The target is a BRCT domain-containing protein from Hirschia.

Target sequence: MTYTPDPWLILSKKSDLAADDISQMSSEDAWEAIAQLRDLTNENHDPAVRRLRMCFVGFSPELKEKLGDEAFALGFLVDNGLTKKLDFMVCGPTAPASKIRAAEKFGVEILMEFEFKEFQETGELPIRE

Starting nanobody, numbered sequentially along the chain: EVQLVESGGGLVQAGDSLRLSCTASGRTVSTRDIAWFRQAPGKEREFVSVIIRLRARTDYADSVRGRFSISADSAKNTVYLQMNSLKPEDTAVYYCAVAKRYSFNGTYEPEQYAHWGQGTQVTVSS

Folding the sequences together gives this model.
Amino acid sequence: MTYTPDPWLILSKKSDLAADDISQMSSEDAWEAIAQLRDLTNENHDPAVRRLRMCFVGFSPELKEKLGDEAFALGFLVDNGLTKKLDFMVCGPTAPASKIRAAEKFGVEILMEFEFKEFQETGELPIRE
Amino acid sequence: EVQLVESGGGLVQAGDSLRLSCTASGRTVSTRDIAWFRQAPGKEREFVSVIIRLRARTDYADSVRGRFSISADSAKNTVYLQMNSLKPEDTAVYYCAVAKRYSFNGTYEPEQYAHWGQGTQVTVSS
């Protein structure tokens, strides 16, 4: 199952913008508003609170860059690959099993692409224990 | 299994300061939303403060804003609640807990939290 990110839904859940204003936005304007929301969040950011780190594994280079840009707009630090400091690894169709096992050993949260898309839509992600 | 242990409570005078600690297992402090709640006798558990990971910020109940400060030391896997200018109405058992979900807007209801610690008593006399 594949999902297309919905920036209008993201704004409705993460901003104070009125529903009528959001509904009138183009997709391009909605993504720009999300980027500016992240800038406002940075103004209110507590410097003692670290940002969560995410990487994308098993995607084409073009899709990896797009997903990374979307994650960056949501406030994540985007790493090029798996490290012990990583909080989330998002897996695409070609993610190697060895990377998945290494992420499990490091205690990194593993997400499938559709789970990342659902997070973008809802603003919430359950924690697997 | 996530486990949380509170400490640092005690009996103090109005106007005093006190620092509570919440020590967690694993990487919980560096990765999870962790909150302080409190419960006074005969009352329901109420929100005090939270670290919101997705927004990289902290938040507070209006009754403690400006007086309390939440912070974290990831190396010690510990969250602190610095309580300044304590008042008798701050008297309660203080609990820390971990949110069940990551949420962009934060989580403020006790039902959204799990792995509650045993609590630590704070008593503020006049």
């Amino acid at each position: 199952m594949t999902y297309t990110p919905d920036p209008w839904l993201i704004l409705s859940k993460k901003s104070d913008l009125a529903a009528d204003d959001i509904s009138q936005m183009s997709s391009e304007d909605a993504w720009e508003a999300i980027a500016q929301l992240r800038d406002l969040t940075n103004e209110n950011h507590d410097p003692a609170v670290r940002r969560l780190r995410m990487c994308f594994v098993g995607f084409s280079p073009e899709l990896k860059e797009k997903l990374g840009d979307e994650a960056f707009a949501l406030g994540f630090l985007v790493d090029n690959g798996l490290t012990k400091k990583l909080d989330f690894m998002v897996c695409g169709p070609t993610a190697p099993a060895s990377k998945i096992r290494a992420a499990e050993k490091f205690g990194v949260e593993i997400l499938m692409e559709f789970e990342f898309k659902e997070f973008q839509e809802t603003g919430e992600l359950p924690i697997r224990e | 299994e996530v486990q949380l242990v509170e400490s640092g409570g005690g009996l103090v005078q109005a106007g005093d300061s006190l620092r509570l600690s919440c020590t967690a297992s694993g990487r919980t402090v560096s990765t999870r939303d962790i909150a302080w709640f409190r419960q006074a006798p005969g009352k329901e558990r109420e929100f005090v403060s939270v670290i919101i990971r997705l927004r990289a910020r902290t938040d507070y109940a209006d009754s403690v804003r400006g007086r309390f400060s939440i912070s974290a030391d990831s190396a010690k896997n510990t969250v602190y609640l610095q309580m300044n200018s304590l008042k008798p109405e701050d008297t309660a058992v203080y609990y820390c807990a971990v949110a069940k979900r990551y949420s962009f807007n934060g989580t403020y209801e006790p039902e959204q939290y799990a792995h509650w610690g045993q609590g630590t008593q704070v008593t503020v006399s006049s």

All structures and outcomes here are a model's predictions and have not been tested by experiment.

## Mutant 1

Q: The starting binder, our first incumbent, cannot be placed reliably on the target, so its contacts are unknown. What does R101→W in CDR3 do?

A: Predicted binding is reduced. Trading a positive charge for a large aromatic ring leaves the placement uncertain, so contacts offer no explanation.

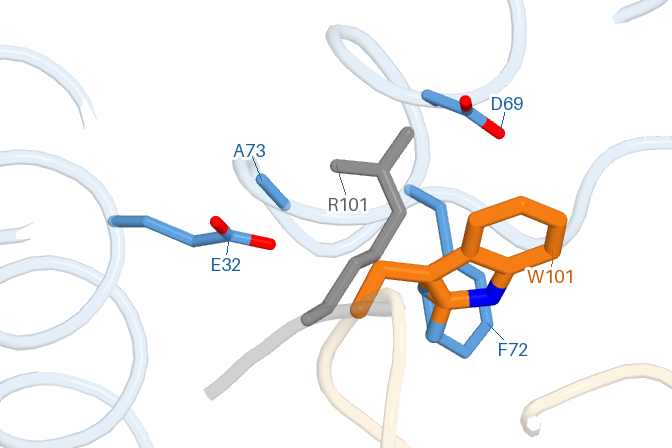
R101→W superposed near target E32, D69, F72 and A73, with the old side chain gray, the new one orange and target residues blue. Throughout, dashed lines are the polar contacts of just the one model drawn; the text counts only contacts that most of the models share.

## Mutant 2

Q: R27→H + R57→N + K100→W replaces a basic residue in each CDR, none with known contacts. How does it fare?

A: The mutant is less likely to bind, by the model. It has no dependable pose, and no single mutation can be blamed.

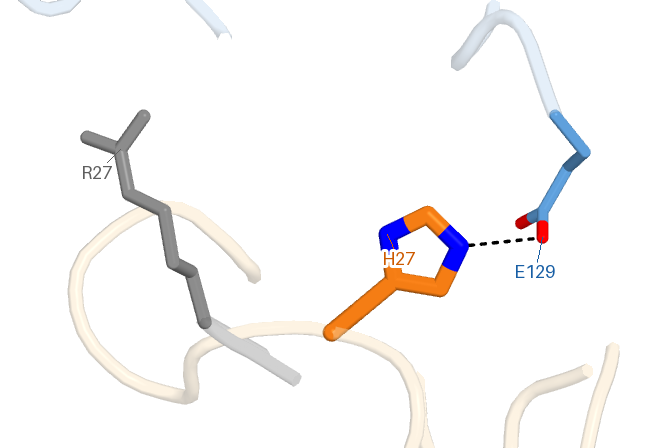
R27→H superposed near target E129.

## Mutant 3

Q: What follows from K100→H + Y102→R + S103→N, all in the still unplaced CDR3?

A: The modelled interaction gets weaker. The binder's position remains unresolved, and so does the cause.

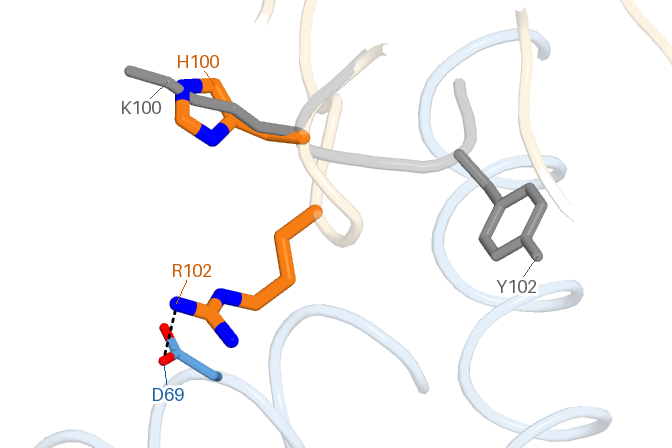
Y102→R and K100→H superposed near target D69.

## Mutant 4

Q: R27→W + R32→F + Y102→F makes CDR1 and CDR3 more hydrophobic at positions with no established partners. What is the effect?

A: Predicted affinity decreases. The added aromatic surface brings no reliable pose, and the mutations' effects cannot be separated.

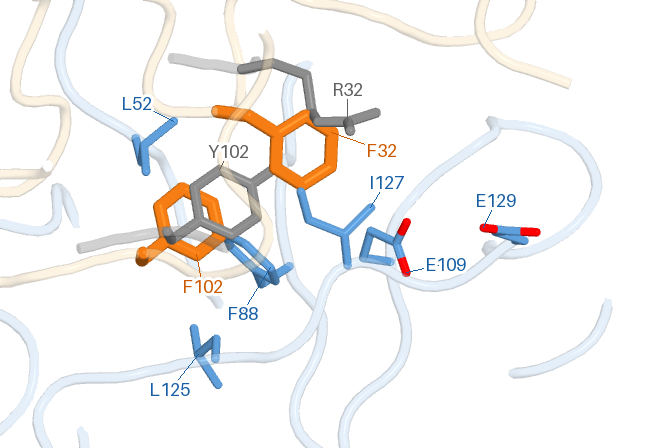
Y102→F and R32→F with target L52, F88, E109, L125, I127 and E129.

## Mutant 5

Q: R53→L removes a CDR2 charge whose surroundings are uncertain. Does it matter?

A: Predicted binding is essentially unchanged. The placement stays unclear, and the starting design remains the incumbent.

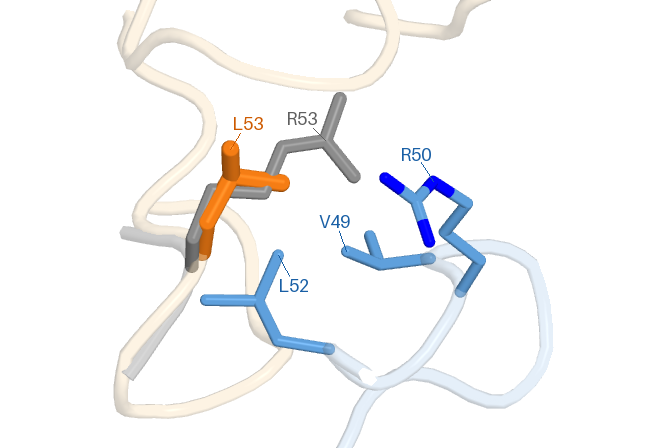
R53→L with target V49, R50 and L52.

## Mutant 6

Q: R57→S + R101→P + F104→L alters CDR2 and CDR3, again without known contacts. What happens?

A: The combination is predicted to destabilize the complex. Proline restricts a loop's backbone, but without a trustworthy pose it cannot be singled out.

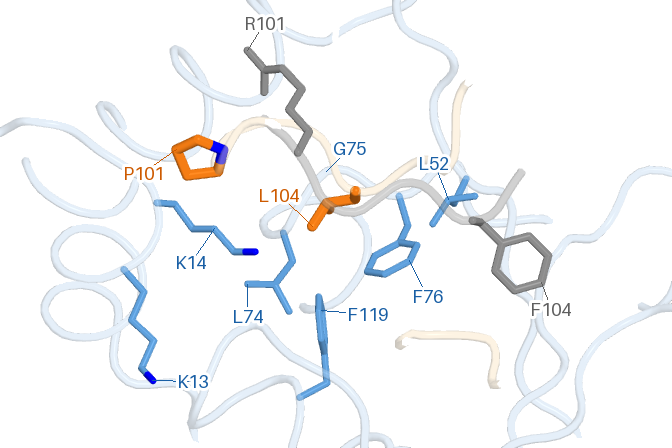
F104→L and R101→P superposed near target K13, K14, L52, L74, G75, F76 and F119.

## Mutant 7

Q: T31→L swaps a small polar CDR1 residue, with no known partner, for a larger hydrophobic one. What is the result?

A: Predicted binding is improved, and this mutant becomes the incumbent. The binder now has a credible pose, with L31 against target D87. Leucine's longer nonpolar side chain probably helps seat the loop.

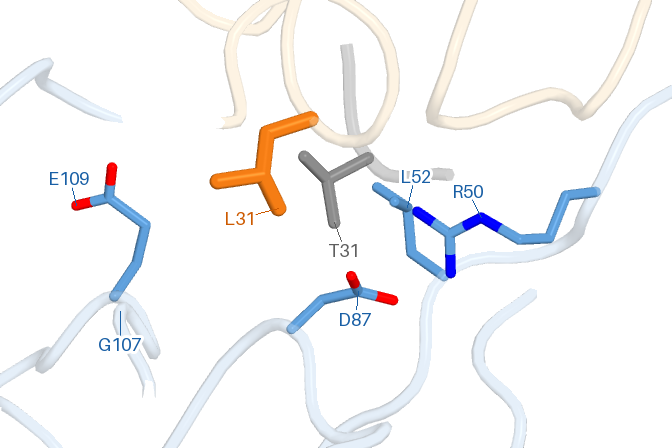
T31→L with target R50, L52, D87, G107 and E109.

## Mutant 8

Q: In CDR1, the backbone of S30 hydrogen-bonds to target R50, and I34 makes no lasting target contact. In CDR3, F104 lies against target R38 and G123, with a backbone hydrogen bond to G123. What does S30→G + I34→M + F104→L do?

A: The modelled interaction gets stronger, and all three mutations are carried forward. G30 only grazes target R50 and L52, while M34 still has no steady partner. L104 keeps its G123 contacts and meets target F119 instead of R38.

Binder L31 gains target L52 and F88, and binder L54 also reaches F88, while binder R53 leaves L52. Binder R27 loses a salt bridge to target D87 but escapes the like charge of target R50. Better hydrophobic packing and less repulsion may explain the gain, though no mutation earns individual credit.

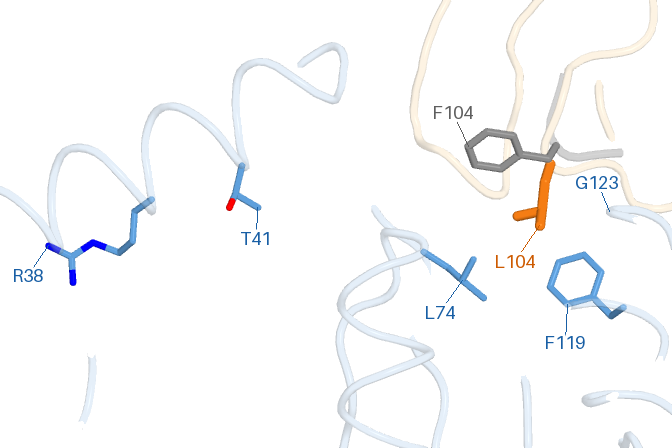
F104→L with target R38, T41, L74, F119 and G123.

## Mutant 9

Q: R27 in CDR1 forms a salt bridge with target E109 and a hydrogen bond to the backbone of target R128. In CDR3, A99 brushes target I127. Y102 nestles against target F88, E109, L125 and I127, hydrogen-bonding to E109 and, backbone to backbone, to L125. How does R27→H + A99→G + Y102→V fare?

A: Predicted affinity decreases sharply, and the model can no longer place the binder reliably. Histidine lacks arginine's reach and dependable charge, and valine lacks tyrosine's ring and hydroxyl. Both E109 interactions may therefore suffer, though the individual effects are unknown.

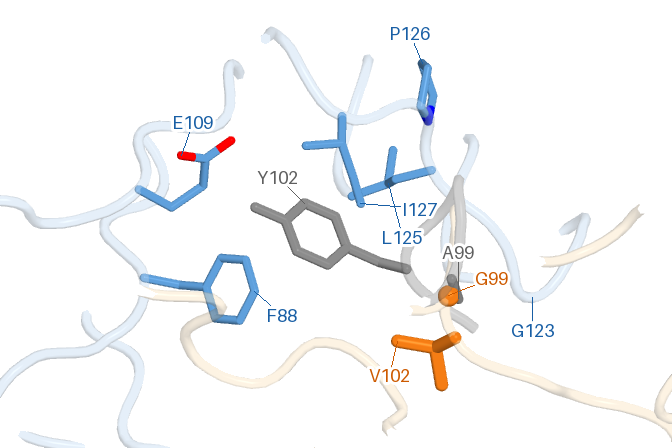
Y102→V and A99→G superposed near target F88, E109, G123, L125, P126 and I127.

## Mutant 10

Q: T58 in CDR2 rests against target D46 and hydrogen-bonds to it. What comes of T58→I?

A: The mutation is predicted to stabilize the complex and joins the incumbent. I58 gives up the hydrogen bond, stays against D46 and adds target V49. The new nonpolar contact seems to outweigh the lost polar one.

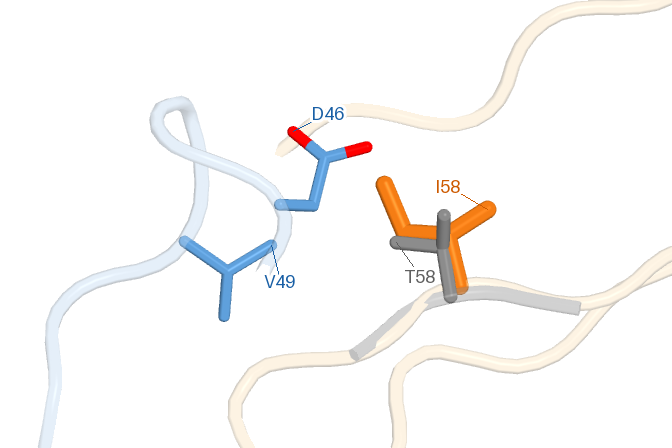
T58→I with target D46 and V49.

## Mutant 11

Q: L31 in CDR1 now contacts target L52, D87 and F88. What does L31→T, restoring the original residue, do in this setting?

A: The modelled interaction gets much weaker. T31 only skims target R50 and L52, and the pose shifts. Binder R27 loses target E109 and R128, and binder Y102 loses its hydrogen bond to E109. New contacts from binder G30 to R50, and from binder R53 and Y102 to L52, do not compensate. Together with mutant 7, this suggests that leucine anchors the wider interface.

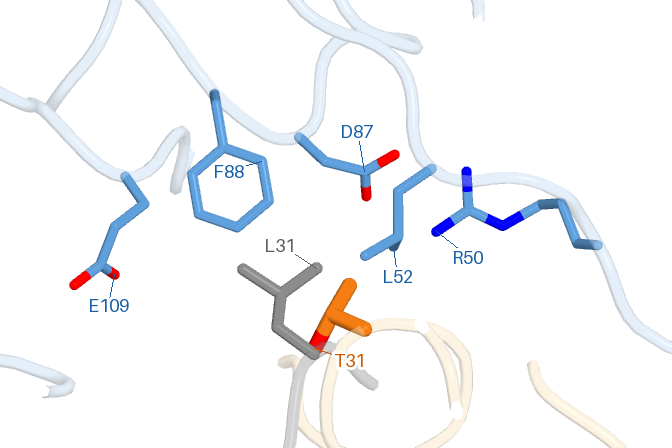
L31→T with target R50, L52, D87, F88 and E109.

## Mutant 12

Q: Y102 in CDR3 touches target F88, E109, L125 and I127, with hydrogen bonds to E109 and the L125 backbone. How does Y102→T compare?

A: Predicted binding is reduced. T102 retains only the backbone bond, and binder L54 replaces binder R101 against target L125. Threonine has a hydroxyl but is probably too short to reach E109 or fill the ring's space.

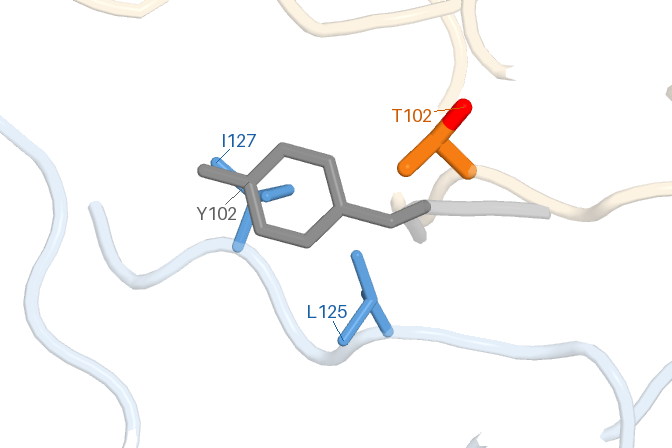
Y102→T superposed near target L125 and I127.

## Mutant 13

Q: A56 in CDR2 sits against target H45, V49 and R51, sharing a backbone hydrogen bond with target D46. What is the effect of A56→N?

A: This mutant is far less likely to bind, by the model. N56 touches target V49, R50 and R51 and hydrogen-bonds to the R50 backbone, but loses H45 and the D46 bond. Binder I58 also loses V49. The larger, polar side chain probably pushes the loop out of a snug fit.

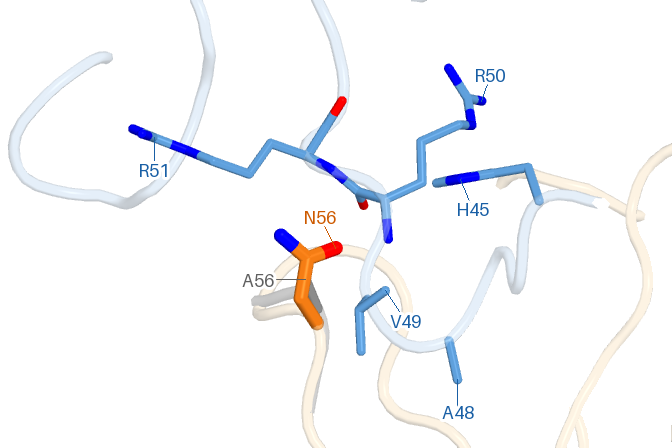
A56→N with target H45, A48, V49, R50 and R51.

## Mutant 14

Q: K100 in CDR3 makes only glancing contact with target I127. What happens with K100→F?

A: Predicted affinity decreases steeply, and no reliable pose remains. So slight a contact does not explain this. Lysine may support the loop's shape or charge, which would fit the declines in the earlier combinations containing tryptophan or histidine here.

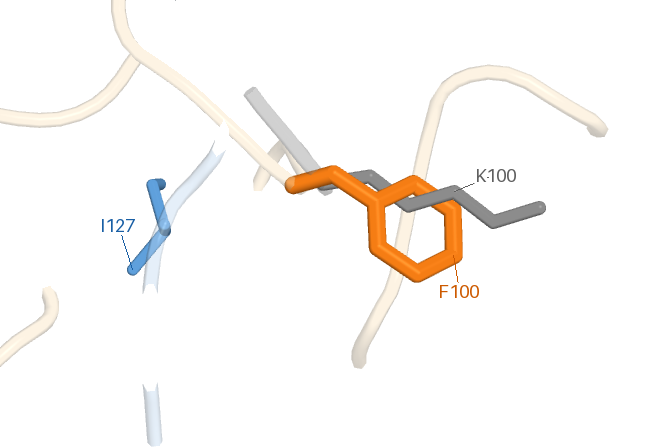
K100→F superposed near target I127.

## Mutant 15

Q: S103 in CDR3 lightly touches target G123 and E124. How does S103→R fare?

A: Predicted binding stays about the same, so the incumbent is retained. R103 lies along E124 and forms a salt bridge with it, while binder L104 gains target L74. The cost of desolvating and ordering arginine may cancel these gains.

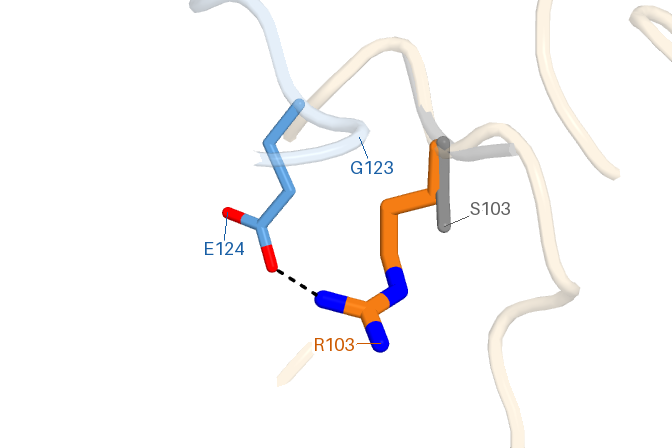
S103→R with target G123 and E124.

## Mutant 16

Q: Y102 in CDR3 combines packing against target F88, E109, L125 and I127 with hydrogen bonds to E109 and the L125 backbone. What does Y102→L do?

A: It is predicted to destabilize the complex. L102 keeps F88, L125, I127 and the backbone bond and adds target L52, but loses E109. Elsewhere, binder L31 loses L52, binder R55 its bond to target L74, and binder R101 its salt bridge to target E124. Binder G30, R53 and S103 gain contacts with target R50, L52 and E124, respectively. Tyrosine probably suits this site because it offers both a broad nonpolar surface and a far-reaching hydroxyl.

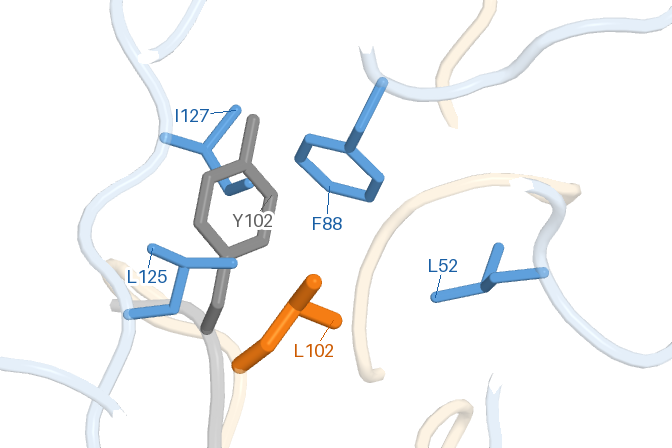
Y102→L superposed near target L52, F88, L125 and I127.

## The overall best design

Mutant 10 is the best, carrying S30→G + T31→L + I34→M + T58→I + F104→L. Its predicted binding is greatly improved over the start, and the model is moderately confident of its interface.

Final sequence: EVQLVESGGGLVQAGDSLRLSCTASGRTVGLRDMAWFRQAPGKEREFVSVIIRLRARIDYADSVRGRFSISADSAKNTVYLQMNSLKPEDTAVYYCAVAKRYSLNGTYEPEQYAHWGQGTQVTVSS

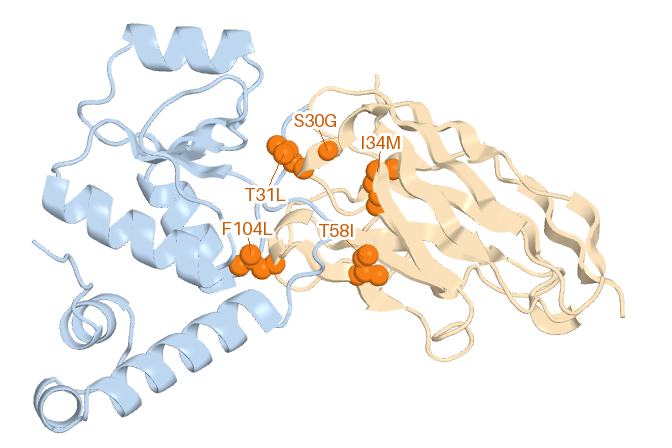
The whole final complex, with the target pale blue, the binder pale orange and side chains that differ from the start as orange spheres.

## What this target wants

The predictions favor hydrophobic coverage around target F88. Binder L31 covers target L52 and F88, binder L54 meets F76, F88 and F119, and binder L104 adjoins F119, although its benefit was never isolated. Position 102 favors tyrosine, which packs while hydrogen-bonding to target E109. In CDR2, the model prefers a small alanine at 56 and a nonpolar isoleucine at 58, both beside target V49.

Backbone hydrogen bonds join binder positions 56, 102 and 104 to target D46, L125 and G123. Binder R27, R32 and R101 pair with target E109, E129 and E124, respectively, but another arginine at 103 brings no predicted gain.

The model argues against threonine at 31, asparagine at 56, smaller side chains at 102, and aromatic replacements for K100 or R101.